How does a binder grip a surface where greasy side chains and exposed backbone lie among charged groups? It has to cover the first, pair with the second and still leave the charges satisfied. That is the problem posed by this site on the ribonuclease E inhibitor RraB from Bacillaceae, and our binder is a nanobody.

The target: MFFKKRKFPRDEDGDVLHALDKYGCDFSVEQTVEFVIDVPNEISGIQVLEVLKTEGYRCELDHDEEEEMWTVYCFNDMMLTYEGIVEIQNKLRDLVHPLDGEIDGWGVGLEE

The starting nanobody: EVQLVESGGRLVRTGGSLRLSCAASGDTDRILVVGWFRQAPGKEREVVAEIISSNGRTWHADFVKGRFTISRDNAKNTVYLQMNSLKPEDTAVYYCAAFYEDVSGFYSLHWGQGTQVTVSS

Computed backbone of the complex, before any changes:
């Protein structure tokens, strides 16, 4: 029995990857990553959705009527690497920031 | 869909005790693990302790063993960090975080805003 060594940087993205590794995520296969983009209103959400779809991303616009929140979810099937997660977030940020979109983290859909 | 709020951080003397609280709201039934982290100025954030939601098993980092204890109150959706025998090197902003599975099956890590603990000589 040996402790799992930390192999990711100690920042927000590295902490998610470390938690996934401790939970038993399989890093040898592609996983579906969901990037979360906050937008201030429906107009910004539609513009973000259109830009991301034009760039080839699979994405969805969601409205939480109770919280009055608008979110674009951007999905990417990828190998889970720190560099890959940072790279995609930077690309998405450049695309969405002019439209008042803000990257608000990411999650992974794990296969059962 | 989950929110975490830390509280209880304050100034305390060396050798003193303090209990931090992490109150969870929202879809709290979907939290898998809660952890306490800390970050001192100019240093990297580090994990302090963790508790598994399904079975209550805990883990504590070596630098806090025997001094800090993570616990929970499921009725209040609150996780605690009891901190005893405090030392100046325990001075940091303390964060709680939850490893969370949403209704769509996506796993992510959610953070509180942090609470400052200062241990004076």
């Amino acid at each position: 029995m040996f402790f799992k060594k930390r192999k990711f940087p100690r920042d927000e993205d590295g902490d998610v990857l470390h938690a996934l590794d401790k939970y038993g995520c399989d890093f040898s296969v592609e996983q579906t990553v969901e990037f979360v983009i906050d937008v201030p209103n429906e107009i910004s959400g539609i513009q973000v959705l259109e830009v991301l779809k034009t760039e080839g991303y699979r994405c969805e616009l969601d409205h939480d009527e109770e919280e009055e929140m608008w979110t674009v979810y951007c999905f990417n099937d990828m190998m889970l690497t720190y560099e890959g997660i940072v790279e995609i977030q930077n690309k998405l940020r450049d695309l969405v920031h002019p439209l008042d979109g803000e990257i608000d983290g990411w999650g992974v859909g794990l296969e059962e | 869909e989950v929110q975490l709020v830390e509280s209880g951080g304050r100034l305390v003397r060396t050798g003193g005790s303090l209990r931090l609280s992490c109150a969870a709201s929202g879809d709290t039934d979907r939290i898998l693990v809660v952890g306490w982290f800390r970050q001192a100025p100019g240093k990297e954030r580090e994990v302090v302790a963790e508790i598994i939601s399904s079975n209550g098993r805990t883990w504590h980092a070596d630098f806090v063993k025997g001094r800090f204890t993570i616990s929970r109150d499921n009725a209040k959706n609150t996780v605690y960090l009891q901190m005893n025998s405090l030392k100046p090197e325990d001075t940091a902003v303390y964060y709680c975080a939850a490893f969370y599975e949403d209704v769509s099956g996506f796993y992510s890590l959610h953070w509180g805003q942090g609470t400052q603990v200062t241990v004076s000589s």

Every structure and outcome here comes from computation, with no assay behind it. Numbering runs sequentially along each chain rather than by an antibody scheme.

At the start, the nanobody's CDR3 loop touches both a helix and neighbouring strands of the target. Binder Glu44, Arg45 and Glu50 form salt bridges with target Arg10, Asp15 and Lys22, respectively. Each trial mutates the best nanobody so far, which we call the template.

Problem 1. Is the Leu32→Val/Gly105→Thr variant predicted to bind worse?

Solution. Yes, worse. In the template, Leu32 of CDR1 rests against target Tyr23, while Gly105 of CDR3 grazes target Val108, Gly109 and Leu110. The variant has no reliable placement, so we can only infer that valine falls short or threonine crowds the loop.

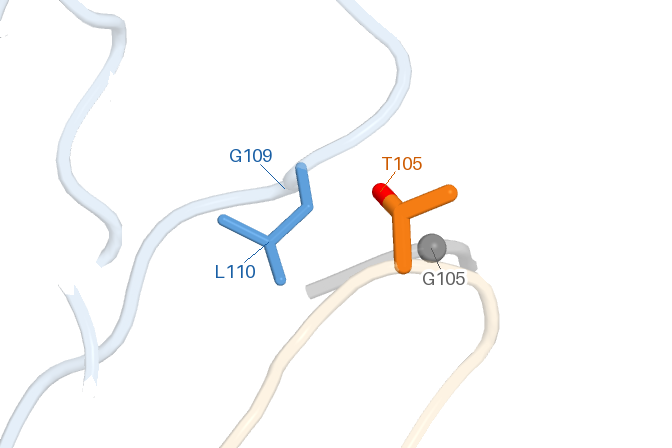
Gly105→Thr beside target Gly109 and Leu110, with the old residue gray, the new orange and the target blue. In every panel, a dashed line is a polar contact in that particular model; only those that persist from model to model count as bonds in the text.

Problem 2. After Gly105→Gln/Tyr107→Phe/Leu109→Val, how does predicted binding compare with the template's?

Solution. It is far worse. In CDR3, Tyr107 lies against target Tyr23 and Leu110 and makes a backbone hydrogen bond with target Val108, while binder Leu109 covers target Asp15 and Val16. With three mutations and no dependable complex, we cannot assign the blame.

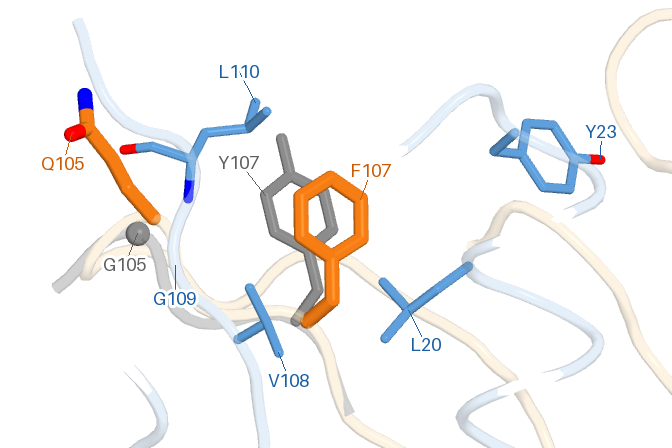
Tyr107→Phe/Gly105→Gln near target Tyr23, Val108 and Leu110.

Problem 3. In which direction does Phe99→Met push predicted binding?

Solution. Sharply downward. Phe99 of CDR3 sits on Ala19, Leu20 and Tyr23 of the target helix. Methionine is also hydrophobic, yet its contacts cannot be placed with confidence, which suggests that this patch favors the shape of a rigid phenyl ring.

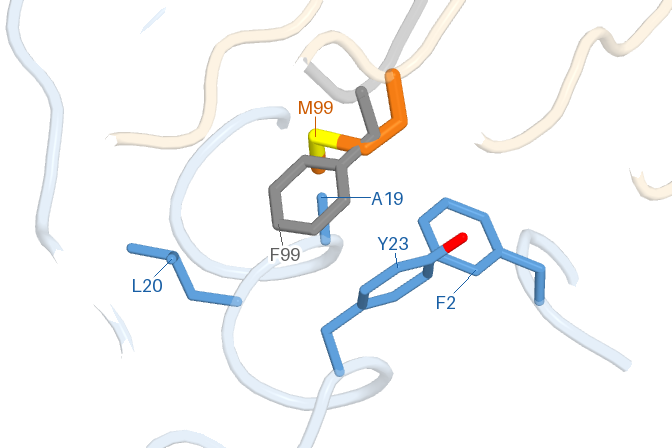
Phe99→Met beside target Ala19, Leu20 and Tyr23.

Problem 4. Is Leu32→Tyr/Phe99→Trp/Phe106→His a gain, a loss or neutral for predicted binding?

Solution. A loss. Phe106 of CDR3 spans target Thr32, Glu34, Phe75, Val108 and Gly109. Histidine may be too polar there, or the two enlarged side chains may collide around target Tyr23, but the variant's position is too uncertain to tell.

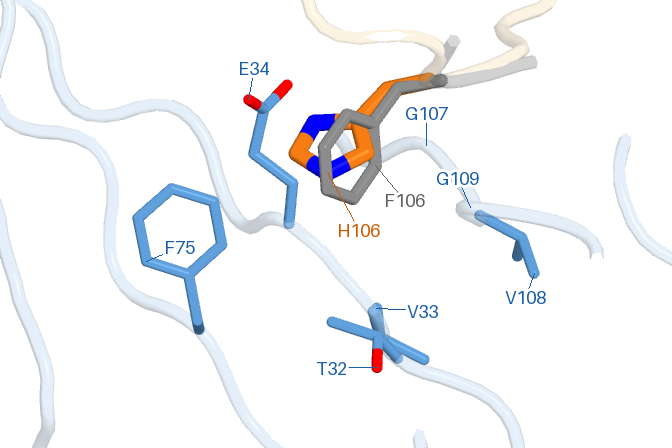
Phe106→His, overlaid on the template's pose, near target Thr32, Glu34 and Phe75.

Problem 5. Should we expect Glu50→Ser/Phe106→Ser to bind better or worse than the template?

Solution. Much worse in the prediction, and no clear binding mode emerges. Serine can replace neither the charge that Glu50 of CDR2 offers target Lys22 nor the broad ring of binder Phe106. Either loss could matter.

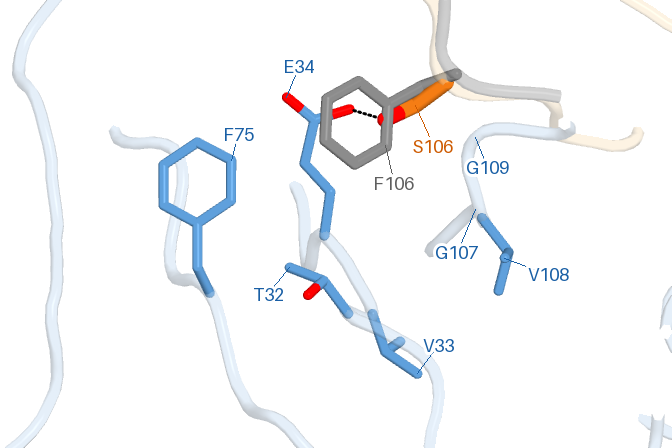
Phe106→Ser near target Thr32, Glu34 and Phe75.

Problem 6. Phe106→Asp/Tyr107→Glu: good idea or bad idea for binding?

Solution. Bad idea; predicted binding drops. Two packing rings become acids, and the new contacts are unresolved. Burying charge is costly, and the aspartate might also repel target Glu34.

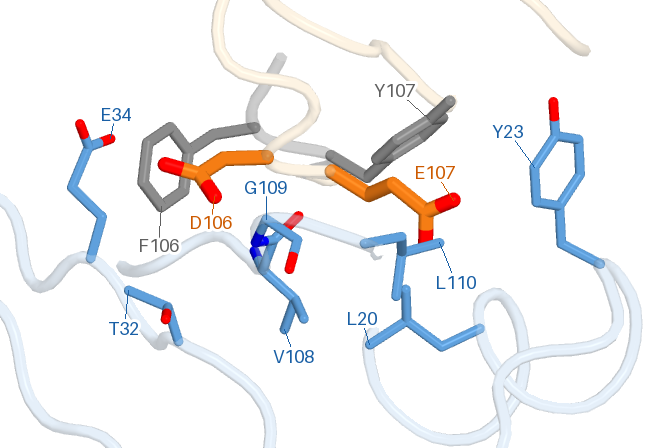
Phe106→Asp/Tyr107→Glu, overlaid on the template's pose, near target Tyr23, Glu34 and Leu110.

Problem 7. Is Phe99→Leu/Tyr107→Asp/Leu109→Gly going to weaken modelled binding?

Solution. Yes, greatly. All three original side chains touch the target helix, somewhere between Asp15 and Tyr23, and each replacement is smaller. Lost hydrophobic cover is a plausible cause, though we have no trustworthy structure to check.

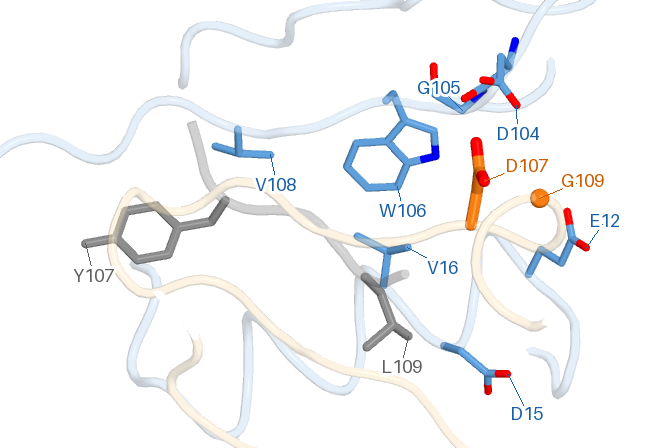
Tyr107→Asp/Leu109→Gly, overlaid on the template's pose, near target Asp15, Val16 and Val108.

Problem 8. Following Phe99→Val/Phe106→Leu/Tyr107→Leu, how does the binder compare with the template?

Solution. It is predicted to bind worse, with no settled position. The rings covering the target's helix and strands all become branched aliphatic groups. Greasiness alone apparently does not suffice, and the starting design remains our template.

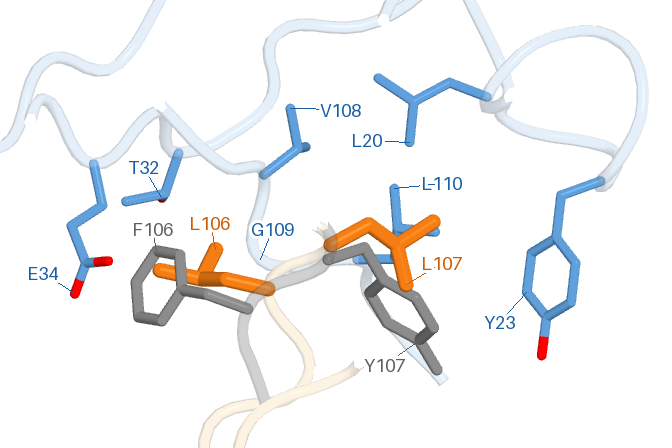
Phe106→Leu/Tyr107→Leu, overlaid on the template's pose, near target Tyr23, Glu34 and Val108.

Problem 9. Which way does Ile52→Ala/Arg57→Lys/Tyr107→Phe move computed binding?

Solution. Upward, and this becomes the template. Binder positions 52 and 57, in CDR2, make no consistent contact before or after. Binder Phe107 keeps the packing against target Tyr23 and Leu110 and the backbone bond to target Val108. The contacts leave this gain unexplained.

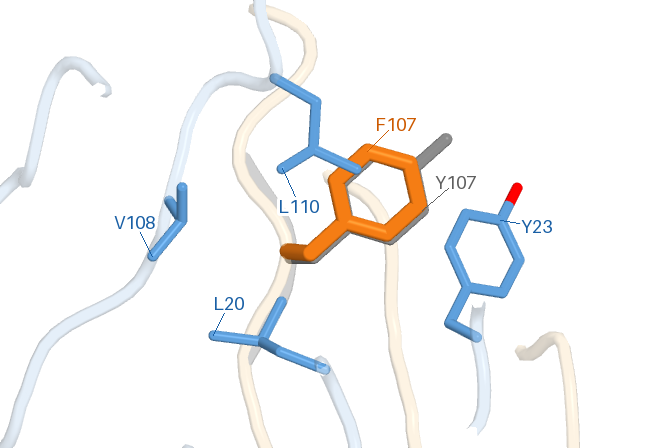
Tyr107→Phe among target Leu20, Tyr23, Val108 and Leu110.

Problem 10. Gain, loss or neutral: how would you label Phe107→Tyr/Ser108→Tyr?

Solution. A large predicted gain, and both mutations carry forward. Ser108 of CDR3 only brushes target Trp106 and Gly107, whereas tyrosine packs against both, reaches target Val36 and hydrogen-bonds to target Glu34. A ring with a polar tip seems well matched to that mixed surface. Binder Tyr107 also adds a hydrogen bond to target Tyr23, and binder Val47 now meets target Phe3, so this trial alone cannot divide the credit.

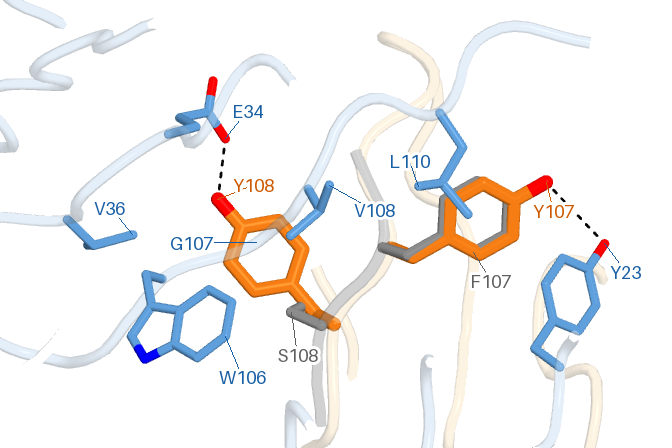
Phe107→Tyr/Ser108→Tyr with target Tyr23, Glu34, Val36 and Trp106.

Problem 11. Would Val34→Leu/Glu50→Phe/Phe106→Leu be expected to bind better or worse than the template?

Solution. Far worse, by prediction. In this template, binder Glu50 hydrogen-bonds to the backbone of target Met1 and Phe2, and Val34 of CDR1 just reaches that phenylalanine. The mutations remove those hydrogen-bonding atoms, add bulk and take away the ring at binder position 106. Without a credible complex, all remain suspects.

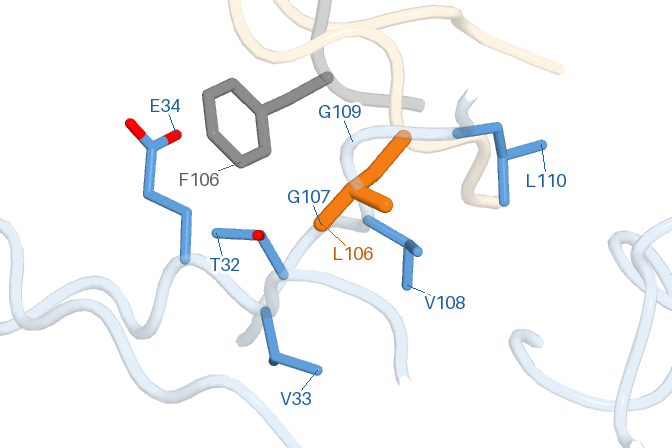
Phe106→Leu, overlaid on the template's pose, near target Thr32, Glu34 and Val108.

Problem 12. Tyr107→Phe by itself: good idea or bad?

Solution. Neither, really; predicted binding holds steady, and the template keeps tyrosine. The hydrogen bond to target Tyr23 disappears, while the packing and backbone bond survive. The hydroxyl thus seems dispensable, which points to binder Tyr108 as the main source of the gain in trial 10.

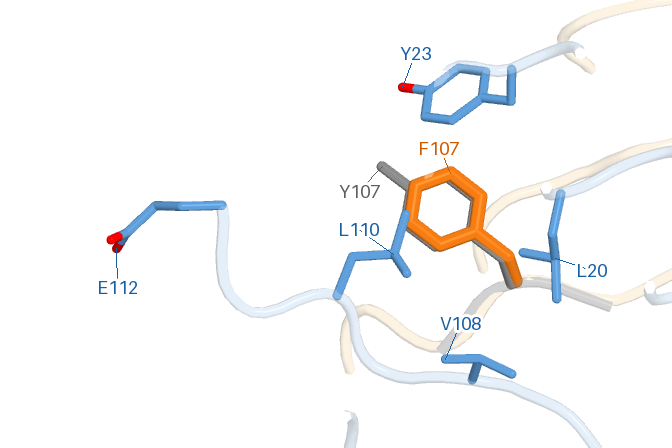
Tyr107→Phe beside target Tyr23, Val108 and Leu110.

Problem 13. Is the Tyr108→Arg variant predicted to bind worse?

Solution. Yes, worse. Arginine forms a salt bridge with target Glu34 and still touches target Gly107, which binder Phe106 now also contacts. However, packing against target Val36 and Trp106 is lost. The charge pair apparently cannot repay what the ring provides.

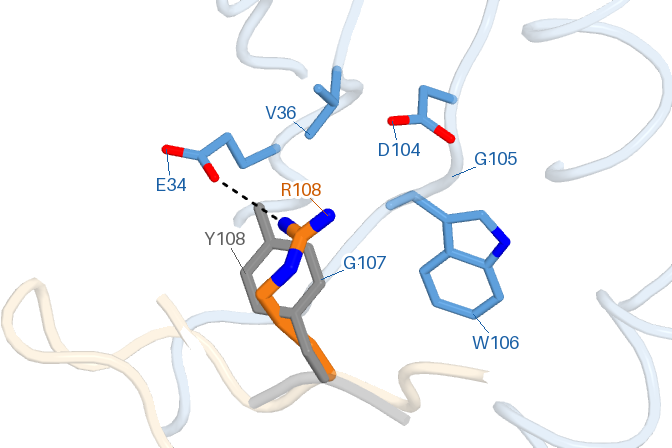
Tyr108→Arg with target Glu34, Val36, Trp106 and Gly107.

Problem 14. After Ser104→Thr, how does modelled binding compare with the template's?

Solution. It is better, and we have a new template. Neither residue at this CDR3 position holds a steady contact. Elsewhere, binder Glu50 regains its salt bridge with target Lys22, and target Phe2 exchanges binder Val33, Phe37 and Val47 for binder Ala52 and Trp59. The branched threonine may act by shaping the loop, but that is conjecture.

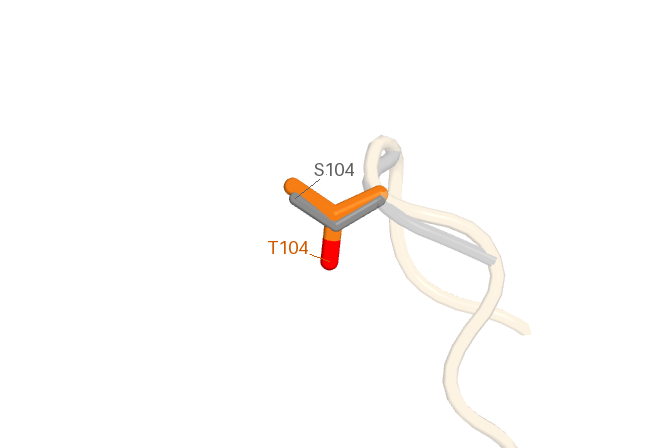
Ser104→Thr, with no target residue near enough to draw.

Problem 15. In which direction does Tyr107→Val/Tyr108→Ile/Leu109→Val send predicted binding?

Solution. Steeply downward. In the template, this stretch runs across target Val16, Tyr23, Val36 and Trp106 and hydrogen-bonds to target Glu34. The smaller, branched replacements probably cannot span that surface, although their actual placement is uncertain.

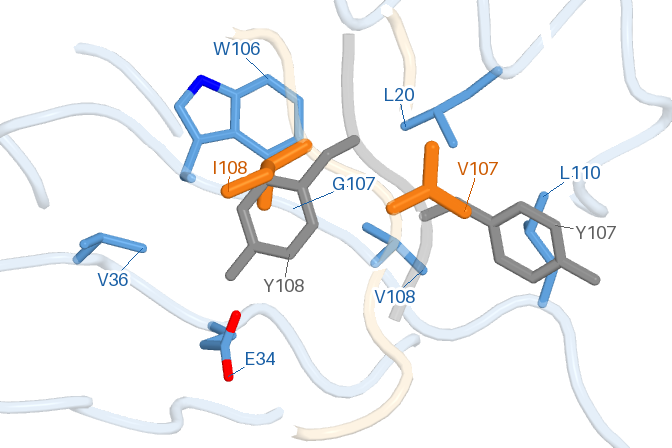
Tyr107→Val/Tyr108→Ile near target Glu34, Val36, Trp106 and Leu110.

Problem 16. Does Val33→Ala/Lys57→Arg/Tyr108→Ser count as a gain, a loss or neutral?

Solution. A large predicted loss, with no convincing complex. In the template, binder Lys57 leans on target Phe2, which Val33 of CDR1 only skims. Removing the ring at binder position 108 is a likely cause, but the other mutations may contribute.

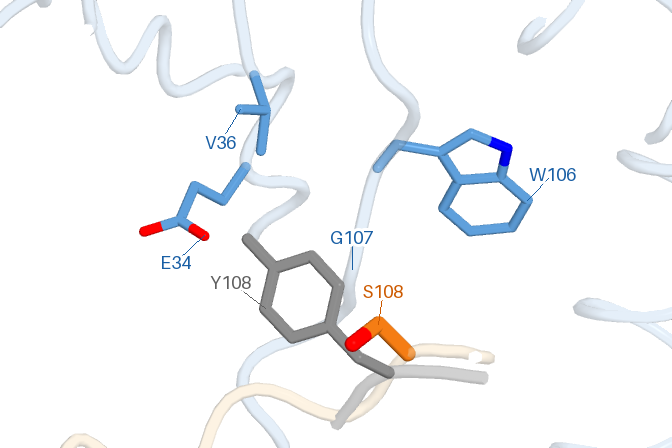
Tyr108→Ser near target Glu34, Val36, Trp106 and Gly107.

Problem 17. Would Lys57→Arg/Tyr108→Ser bind better or worse than the template?

Solution. It is predicted to bind far worse, even with binder Val33 intact. Serine loses target Glu34 and Val36 and merely brushes target Trp106 and Gly107. Meanwhile, target Phe2 loses its packing with binder positions 52, 57 and 59. Two patches suffer together, so neither mutation can take all the blame.

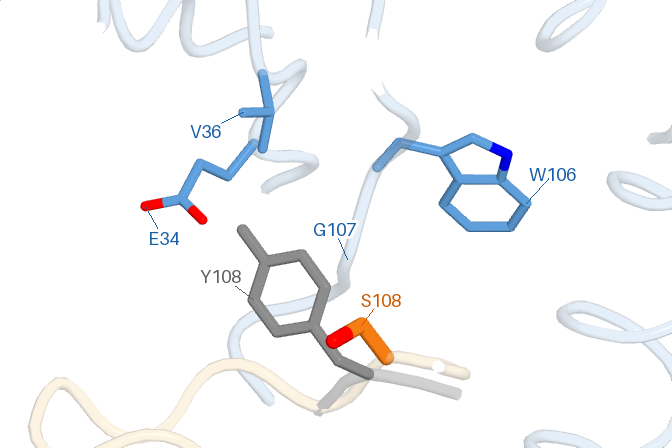
Tyr108→Ser beside target Glu34, Val36, Trp106 and Gly107.

The best design overall is the template from trial 14. It carries Ile52→Ala/Arg57→Lys/Ser104→Thr/Ser108→Tyr, has a confidently modelled interface and is predicted to bind far better than the start.

Its sequence: EVQLVESGGRLVRTGGSLRLSCAASGDTDRILVVGWFRQAPGKEREVVAEIASSNGKTWHADFVKGRFTISRDNAKNTVYLQMNSLKPEDTAVYYCAAFYEDVTGFYYLHWGQGTQVTVSS

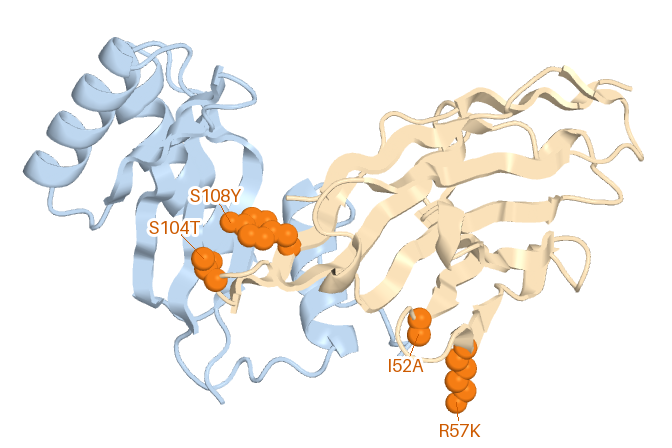
The final complex, with the target pale blue, the binder pale orange and the side chains that differ from the start as orange spheres.

So what does this target want? The predictions favor an aromatic CDR3. Binder position 99 prefers phenylalanine to methionine against the target helix. Binder position 107 accepts tyrosine or phenylalanine, its ring against target Tyr23 and Leu110 and its backbone paired with target Val108. At binder position 108, the favored residue is tyrosine, which both covers target Val36 and Trp106 and bonds to target Glu34.

The predictions also favor keeping binder Glu50, Phe106 and Leu109, though these are only ever changed alongside other residues. Binder Thr104 appears to help indirectly, and in the final model CDR2 gathers around target Phe2. What the predictions discourage is trading the CDR3 rings for small, aliphatic or charged side chains, even when a salt bridge is on offer.